# Design Notes: A Minibinder for a DUF664 Domain-Containing Protein

The target is a DUF664 domain-containing protein from Paenibacillaceae, and the binder is a 71-residue minibinder.

Target sequence: MQTLKRMIEHQIWADQLLLAALRANGGKPADAVKLMRHLATAEQVWVTRLNGESSAHLQLWSDEADLNALEELLASNEASYRAYMDSLTEEKLDEMIAYANQSGTPFSTSVRDILSQVVLHGQYHRGQINRALKEAGGTPQALDYILYSRMQQA

Starting binder sequence, the first "current lead": GLSAFDMMSRLERVYREKGEEEARKLAKEYVEYIEENGLLDDDFLEFKQKAKMALEAYENGDPYDFEDIFQ

Computed backbone of the complex, before any changes:
């Protein structure tokens, strides 16, 4: 449980670093902002499913590149994941969450696997965003988990 | 030309508006487009791999979630 909590806190920290870097680069490139929106929407999809709600209205790939809307979504995700993790018990980690995709196909995935997916998927796309920032003359961010972990030991 | 981002966005729209069968047809067309045009950027190769995995699972009757393409 403690490792998953730290990984979610790393996610929150890493998202804020990238949001700040995108703002510092004037919202450029737009493709990096769109990737960050995709990452943030995927976070929203998974926590919506964890809370037993439908994610069918959410679109994962959008042309929107609005930093203010992105900031609002990330703030909402931060609150949702902290609230979820605060209520989480060890016995619930292996509880199966039922959800359906947009086709109505049912799936069942453990809380542990959903949280693992969201943190690993996020870090994958953060690498893509860093590359896009660098290519556009922006400043890629150091997002390794171990850097976050060392800061917590201070 | 058509970017990997455009392929993802259009494929998702077809999936949500017209359903999985039409989305499978489009995914196959995009895989063929990537191969025919020799598109080797990581974004295209990732799209092709995900689409092929979903298309093969469908053909074999294996369990899969078509939405995994959009992750």

None of these binders has been made or tested; the structures and the effects on binding are all computed.

1. The first design makes two changes to the starting binder, R16E in helix 1 and F70R in helix 4. It comes out far behind in the prediction, and the lead stays as it was. In the lead, R16's side chain hydrogen-bonds to the target's Q102 and to the backbone of its L58, while F70 lies against the target's L60 and W61. The variant has no reliable modelled pose, so its new contacts are unknown. One change reverses a charge and the other puts a charge where an aromatic ring met hydrophobic residues; probably one or both hurt, but the pair can't be separated.

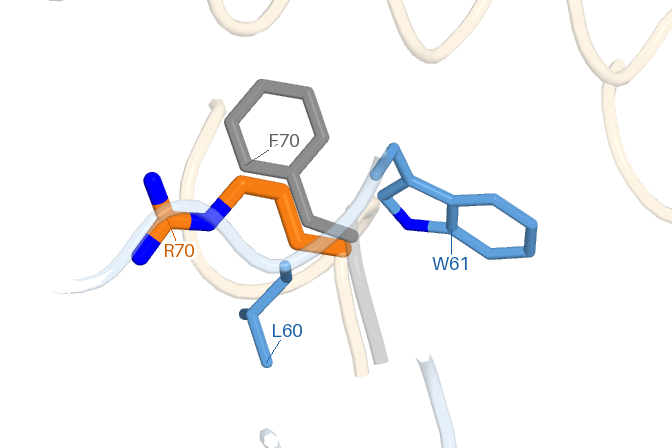
F70R laid onto the earlier design's pose, with the old side chain in gray, the new one in orange and the target's L60 and W61 in blue. In every panel, a dashed line is a polar contact in that particular model; the text follows the consensus of the predictions, so the two can differ.

2. Next comes D43E, a single change in helix 3. The prediction puts it level with the current lead, which is kept. D43 has no lasting contact with the target, whereas the longer E43 forms a salt bridge with the target's R131. A new salt bridge might be expected to help, yet no gain appears. Perhaps this one sits in water at the edge of the interface, where opposite charges often add little.

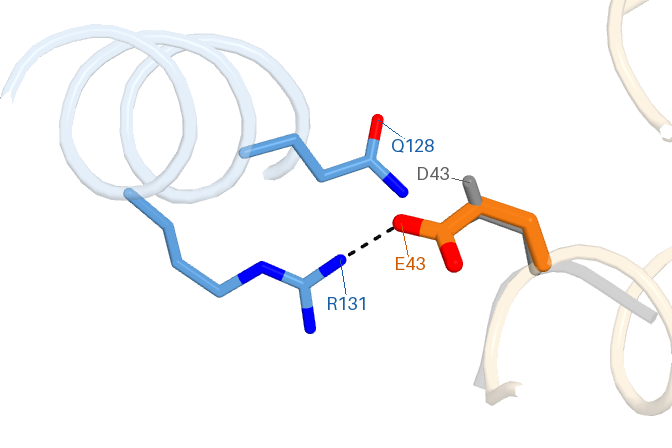
D43E, shown with the target's Q128 and R131.

3. This design pairs D65E, in the loop before helix 4, with E67R, in helix 4. It falls far behind the lead in the prediction and is dropped. In the lead, D65 hydrogen-bonds to the target's N101 and touches F107. E67 forms a salt bridge with the target's R49, and its side chain also bonds to the backbone of Q102. No trustworthy pose exists for the variant. E67R would set positive charge against positive R49, a likely source of trouble, though D65E may share the blame.

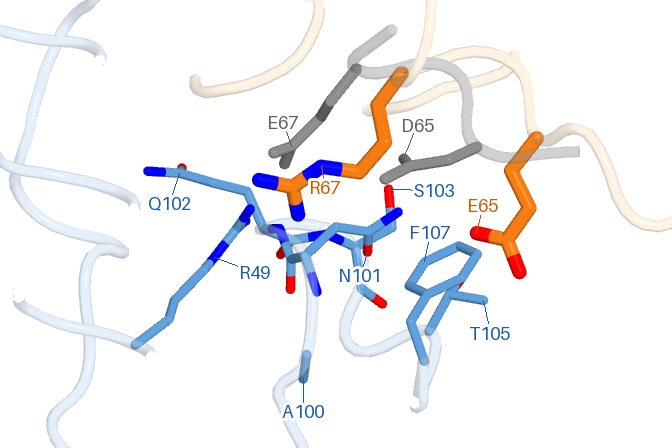
D65E and E67R laid onto the earlier design's pose, near the target's R49, N101, Q102 and F107.

4. Now a single change in helix 2, E20R. Its predicted binding is far behind the lead's, so E20 stays. That is a large effect for a residue that makes only slight contact with the target's S103. The model doesn't settle on a pose for R20, so the contacts can't explain the drop. The change does swap a negative charge for a positive one, which may disturb the surroundings more than the contact itself.

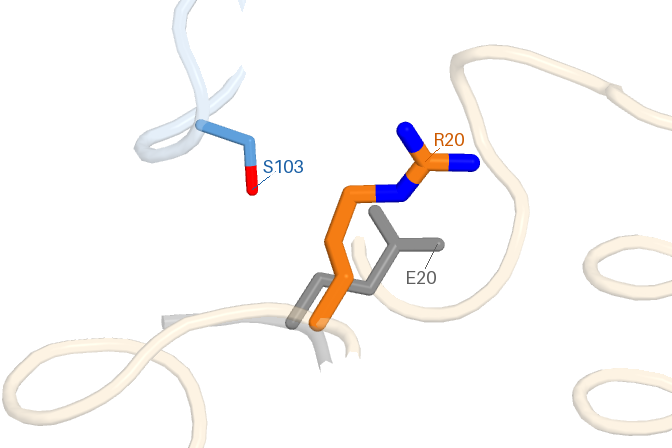
E20R laid onto the earlier design's pose, beside the target's S103.

5. Two changes are made together here: F5Q in helix 1 and E67I in helix 4. The result is far behind in the prediction, and the current lead is unchanged. F5 rests on the target's K34, W61, S62 and D63, and E67 holds the salt bridge to R49. Q5 and I67 have no dependable placement. The pair exchanges an aromatic ring for a polar chain and a charged partner of R49 for a greasy one. Either loss could plausibly matter, and this design doesn't say which does.

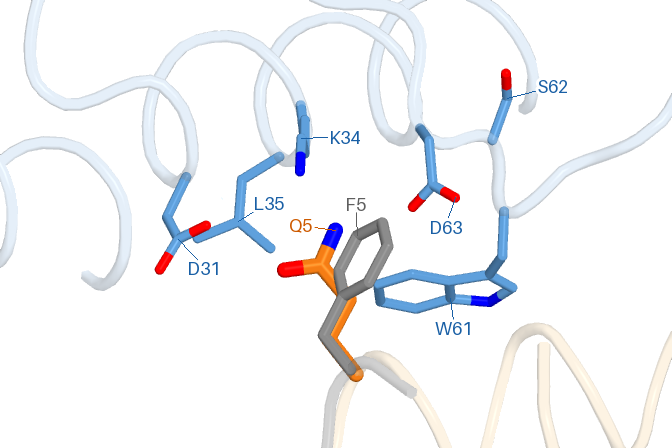
F5Q laid onto the earlier design's pose, near the target's K34, W61, S62 and D63.

6. The changes are E12H in helix 1 and E20M in helix 2. Together they land far behind the lead in the prediction, so neither is carried forward. In the lead, E12's side chain hydrogen-bonds to the backbone of the target's L60 and W61 and lies along Q59 and L60. The variant's pose is too uncertain to read. Histidine has a different shape and usually lacks glutamate's negative charge, so it may not replace those bonds, but E20M could contribute too.

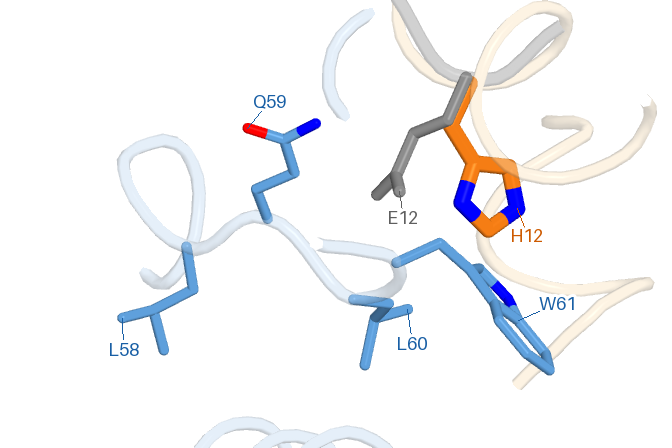
E12H laid onto the earlier design's pose, near the target's L58, Q59, L60 and W61.

7. Position 20 is changed alone again, this time as E20G. This design comes out behind in the prediction, by a plain margin rather than a huge one, and the lead keeps its glutamate. The slight contact with the target's S103 seems too small to account for the drop, and G20 has no confident placement. Glycine removes the side chain and tends to loosen a helix, so the cost may lie partly within the binder.

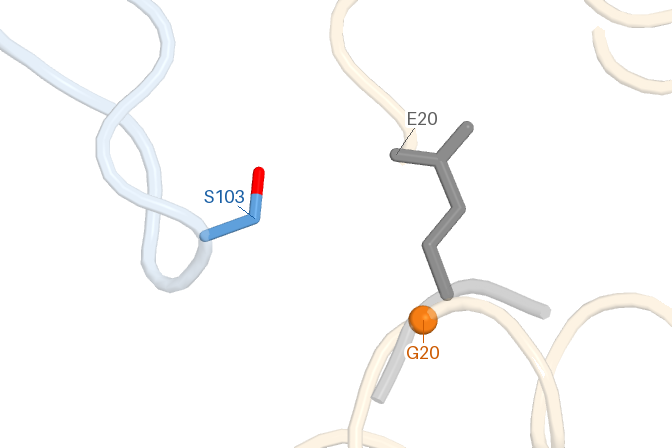
E20G, beside the target's S103.

8. Here E12S is combined with E20D. The prediction again places the design far behind, and the current lead stands. E12's bonds to the backbone of the target's L60 and W61 are at stake once more, and once more the variant yields no firm pose. Serine is short and uncharged, so it may fail to reach what glutamate reaches. E20D keeps its charge on a shorter chain, but its share of the loss remains unknown.

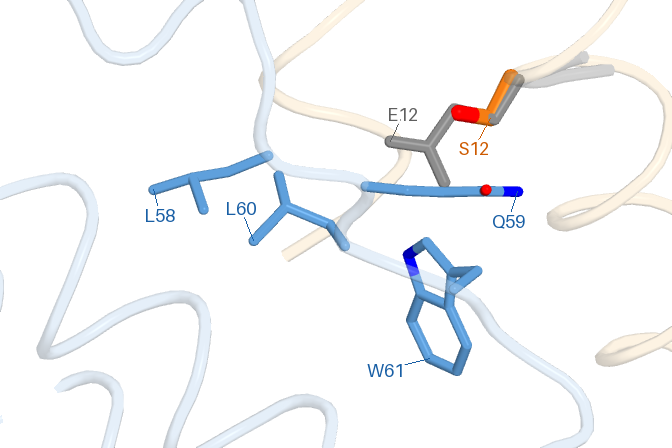
E12S laid onto the earlier design's pose, near the target's L58, Q59, L60 and W61.

9. R16Q in helix 1 is joined by E59D in helix 3. The design finishes about level with the lead in the prediction and isn't adopted. Q16 keeps the side-chain bond to the backbone of the target's L58 and still lies against Q102, but loses the hydrogen bond to Q102. Residue 59 has no steady target contact before or after. Glutamine is polar like arginine, which may be why the site tolerates losing the positive charge.

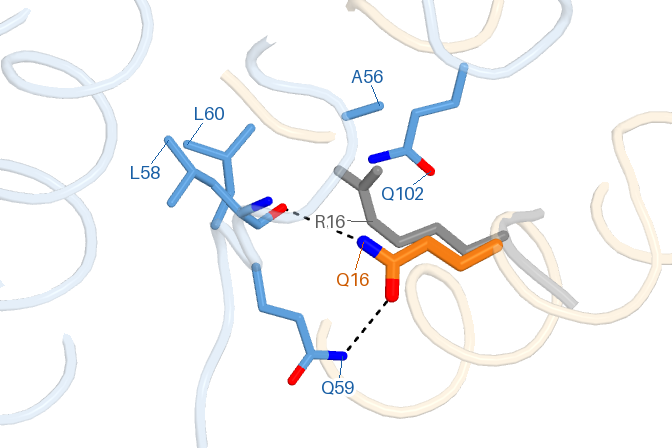
R16Q, near the target's A56, L58, Q59, L60 and Q102.

10. A single change in helix 1, M8A, is up next. It comes out behind the lead in the prediction, and M8 is retained. Both side chains touch the target's W61, so the listed contact survives. Around it, F5 shifts, leaving the target's K34 and S62 and meeting L35. Alanine is much smaller than methionine, so it probably covers less of the tryptophan.

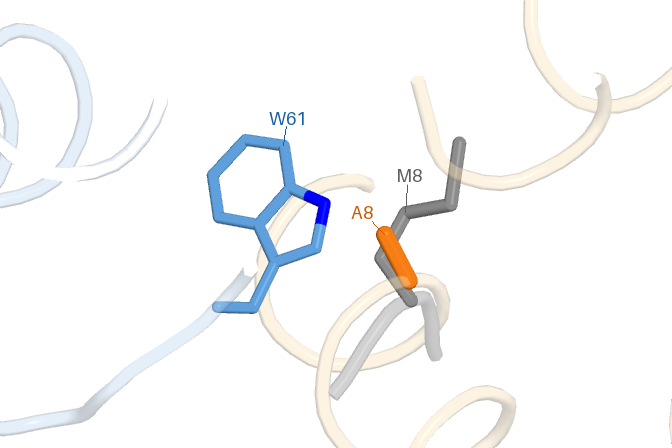
M8A, against the target's W61.

11. R16Q returns, now with D42F in helix 3. This design comes out ahead in the prediction and becomes the current lead, carrying both changes. Q16 keeps its side-chain bond to the backbone of L58, and its own backbone now bonds to Q102. D42 gives up a salt bridge with the target's R131, while F42 only grazes Y124 and Q128. R16Q brought no gain alongside E59D, which hints that D42F matters here, perhaps through added hydrophobic surface. No design tests it alone.

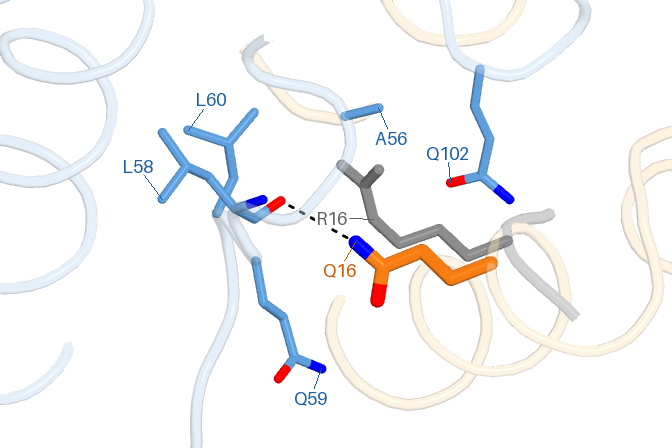
R16Q, near the target's A56, L58, Q59, L60 and Q102.

12. On this new lead, E46Y is tried in helix 3. The prediction puts it behind, so E46 remains. E46 hydrogen-bonds to the target's Y124; Y46 lies against the same residue without that bond. The exchange swaps a polar contact for an aromatic one, and a charged partner may suit the tyrosine's hydroxyl better than a second ring does.

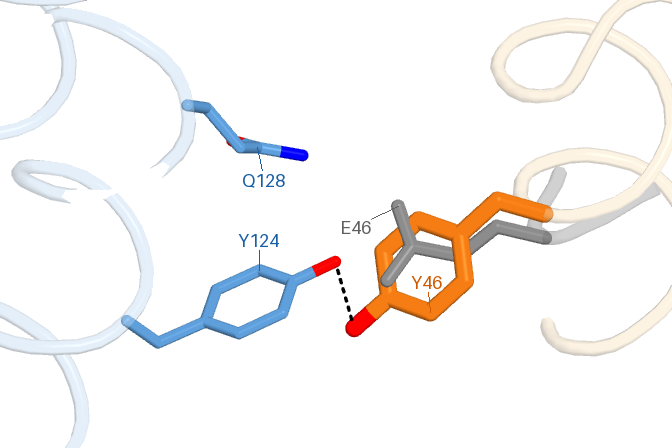
E46Y, beside the target's Y124 and Q128.

13. Position 43 comes back, this time as D43I. The design comes out far ahead in the prediction and is the new current lead. D43 had no steady contact, and I43 only brushes the target's L35 and W61. Elsewhere, F5 now meets D31 and L35, and E12 gains a hydrogen bond to Q102, while Y15 and E20 lose bonds to S103. A hydrophobic side chain near L35 and W61 is a sensible improvement on an aspartate, but such light contact doesn't fully explain so large a gain.

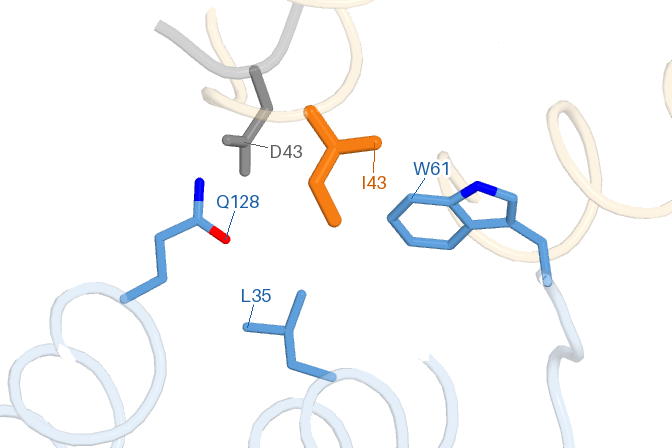
D43I, near the target's L35, W61 and Q128.

14. F70Y adds one hydroxyl group to the ring in helix 4. It comes out behind in the prediction, and F70 stays. Y70 still lies on the target's L60 and W61, keeps its backbone bond to W61 and even gains a hydrogen bond to Q102. Meanwhile Y15 loses its contact with Q102, and Q71 its bond to Q117. The new bond may simply be paid for by its neighbours.

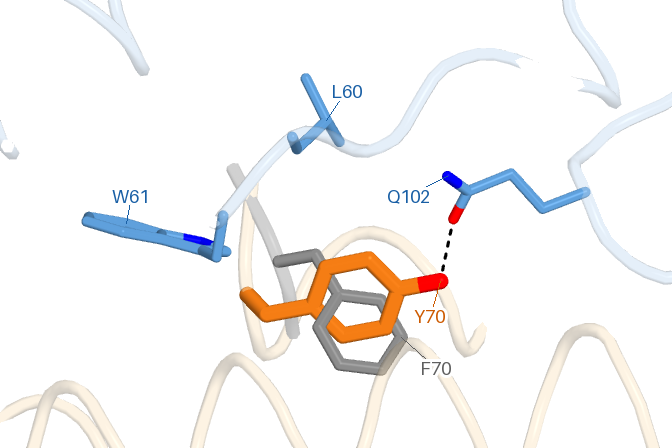
F70Y, with the target's L60, W61 and Q102.

15. The change is Q71W, at the binder's last residue. In the prediction it comes out ahead, and W71 joins the current lead. Q71 made a hydrogen bond to the target's Q117; W71 instead covers A42, W46 and L60. S9 also picks up contact with W61, while F70 lets go of L60. A large aromatic side chain suits this mostly hydrophobic patch, which probably outweighs the lost polar bond.

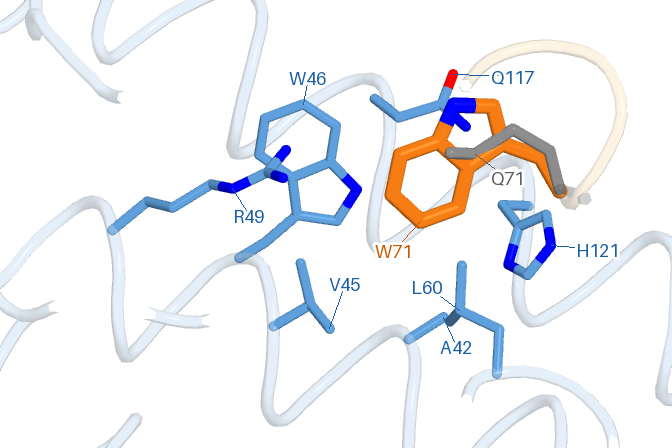
Q71W, near the target's A42, W46, L60 and Q117.

16. Y64E alters the loop ahead of helix 4. This design drops far behind in the prediction and is set aside. Y64 only skims the target's F107, and E64 touches nothing steadily. Y15 also rearranges, giving up its contact with N101. Replacing an aromatic ring with a charge may upset the loop or the binder's own packing, but the target contacts alone don't explain the size of the loss.

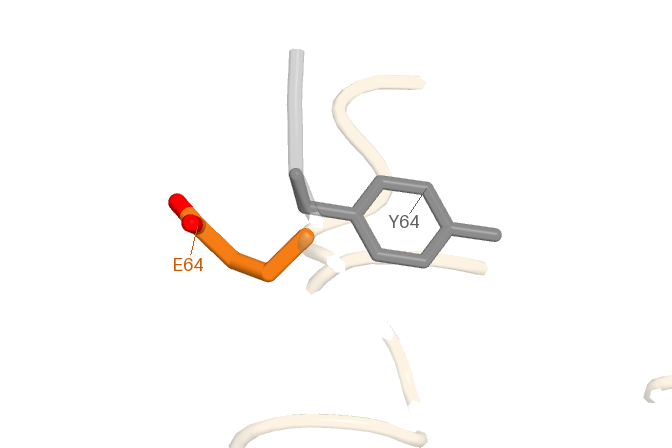
Y64E, in a view where no target residue is close enough to be drawn.

17. I43F tests a larger hydrophobic residue at position 43. It comes out far behind the lead in the prediction, so I43 is kept. F43 actually makes firmer contact than I43, with the target's L35 and Q128. Yet F5 loses K34, E12 loses its contact with Q102, and Y15 loses a hydrogen bond to N101. The ring may be too bulky here, gaining its own contacts by disturbing others.

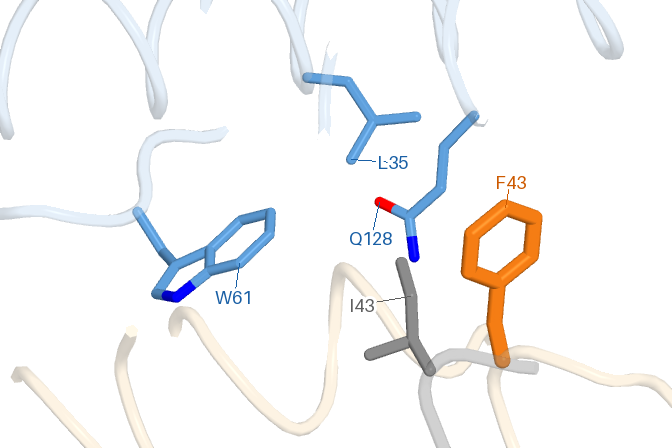
I43F, near the target's L35, W61 and Q128.

18. Two changes are combined: S3A in the loop at the binder's start, and I43M. The pair falls far behind in the prediction, and the lead is unchanged. S3 scarcely met the target's D63, and A3 has no steady contact. M43 meets L35 and W61 more fully than I43 did, but Y15 loses contact with N101, and Q16 loses a bond to the backbone of A56. Methionine's longer, more flexible chain may fit poorly, though S3A could also play a part.

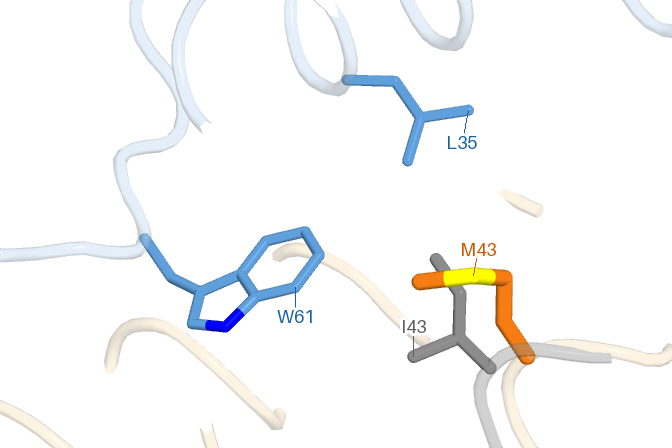
I43M, near the target's L35 and W61.

19. F70Y is tried again, now beside W71. The prediction places it far behind, and F70 stays in the lead. Y70 again holds W61, touches L60 and bonds to Q102. As before, Y15 loses its contact with Q102; F5 also leaves K34, and S9 leaves W61. An extra polar group on this ring seems to cost more than its hydrogen bond returns.

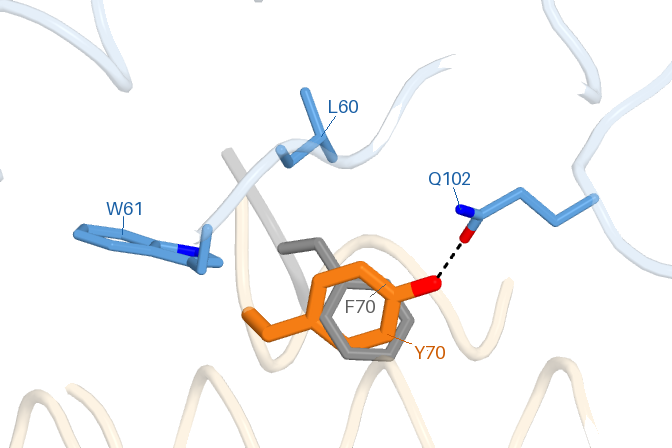
F70Y, with the target's L60, W61 and Q102.

The overall best is the design carrying R16Q, D42F, D43I and Q71W, which comes out far ahead of the starting binder in the prediction.

Final binder sequence: GLSAFDMMSRLERVYQEKGEEEARKLAKEYVEYIEENGLLDFIFLEFKQKAKMALEAYENGDPYDFEDIFW

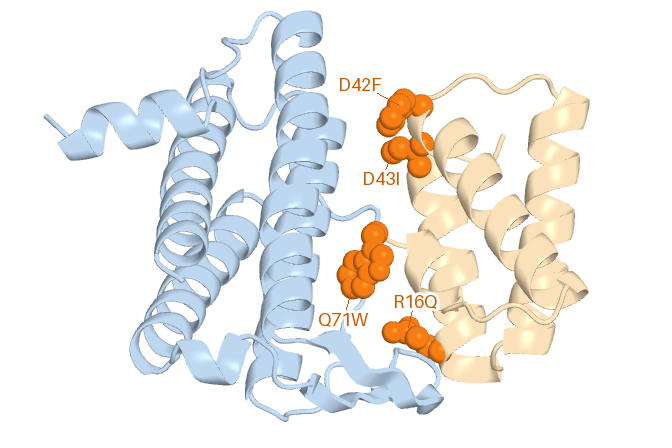
The whole final complex, with the target in pale blue, the binder in pale orange and the side chains that differ from the start as orange spheres.

What does this target want from a binder? The predictions favor hydrophobic side chains around the target's W61 and L60. M8 does better than alanine, F70 better than tyrosine in two different leads, and W71 better than glutamine. F5 belongs to the same patch, but its only replacement came paired with another change.

Position 43 favors isoleucine. Aspartate and glutamate lag there, phenylalanine does badly, and methionine does badly in company with S3A. More contact at one residue isn't always better.

Around this patch, the predictions favor well-placed polar groups. E46 suits Y124 better than tyrosine does. E12 reaches the backbone of L60 and W61, E67 pairs with R49, and D65 bonds to N101; their replacements all did badly, but always in pairs, so these lessons are tentative. Glutamine is accepted at position 16, and phenylalanine at 42 is promising but never isolated.

Avoid putting positive charge opposite R49, adding polar groups to the ring at 70, or treating quiet positions as free. E20 and Y64 touch the target lightly or not at all, yet changing either one alone is predicted to hurt.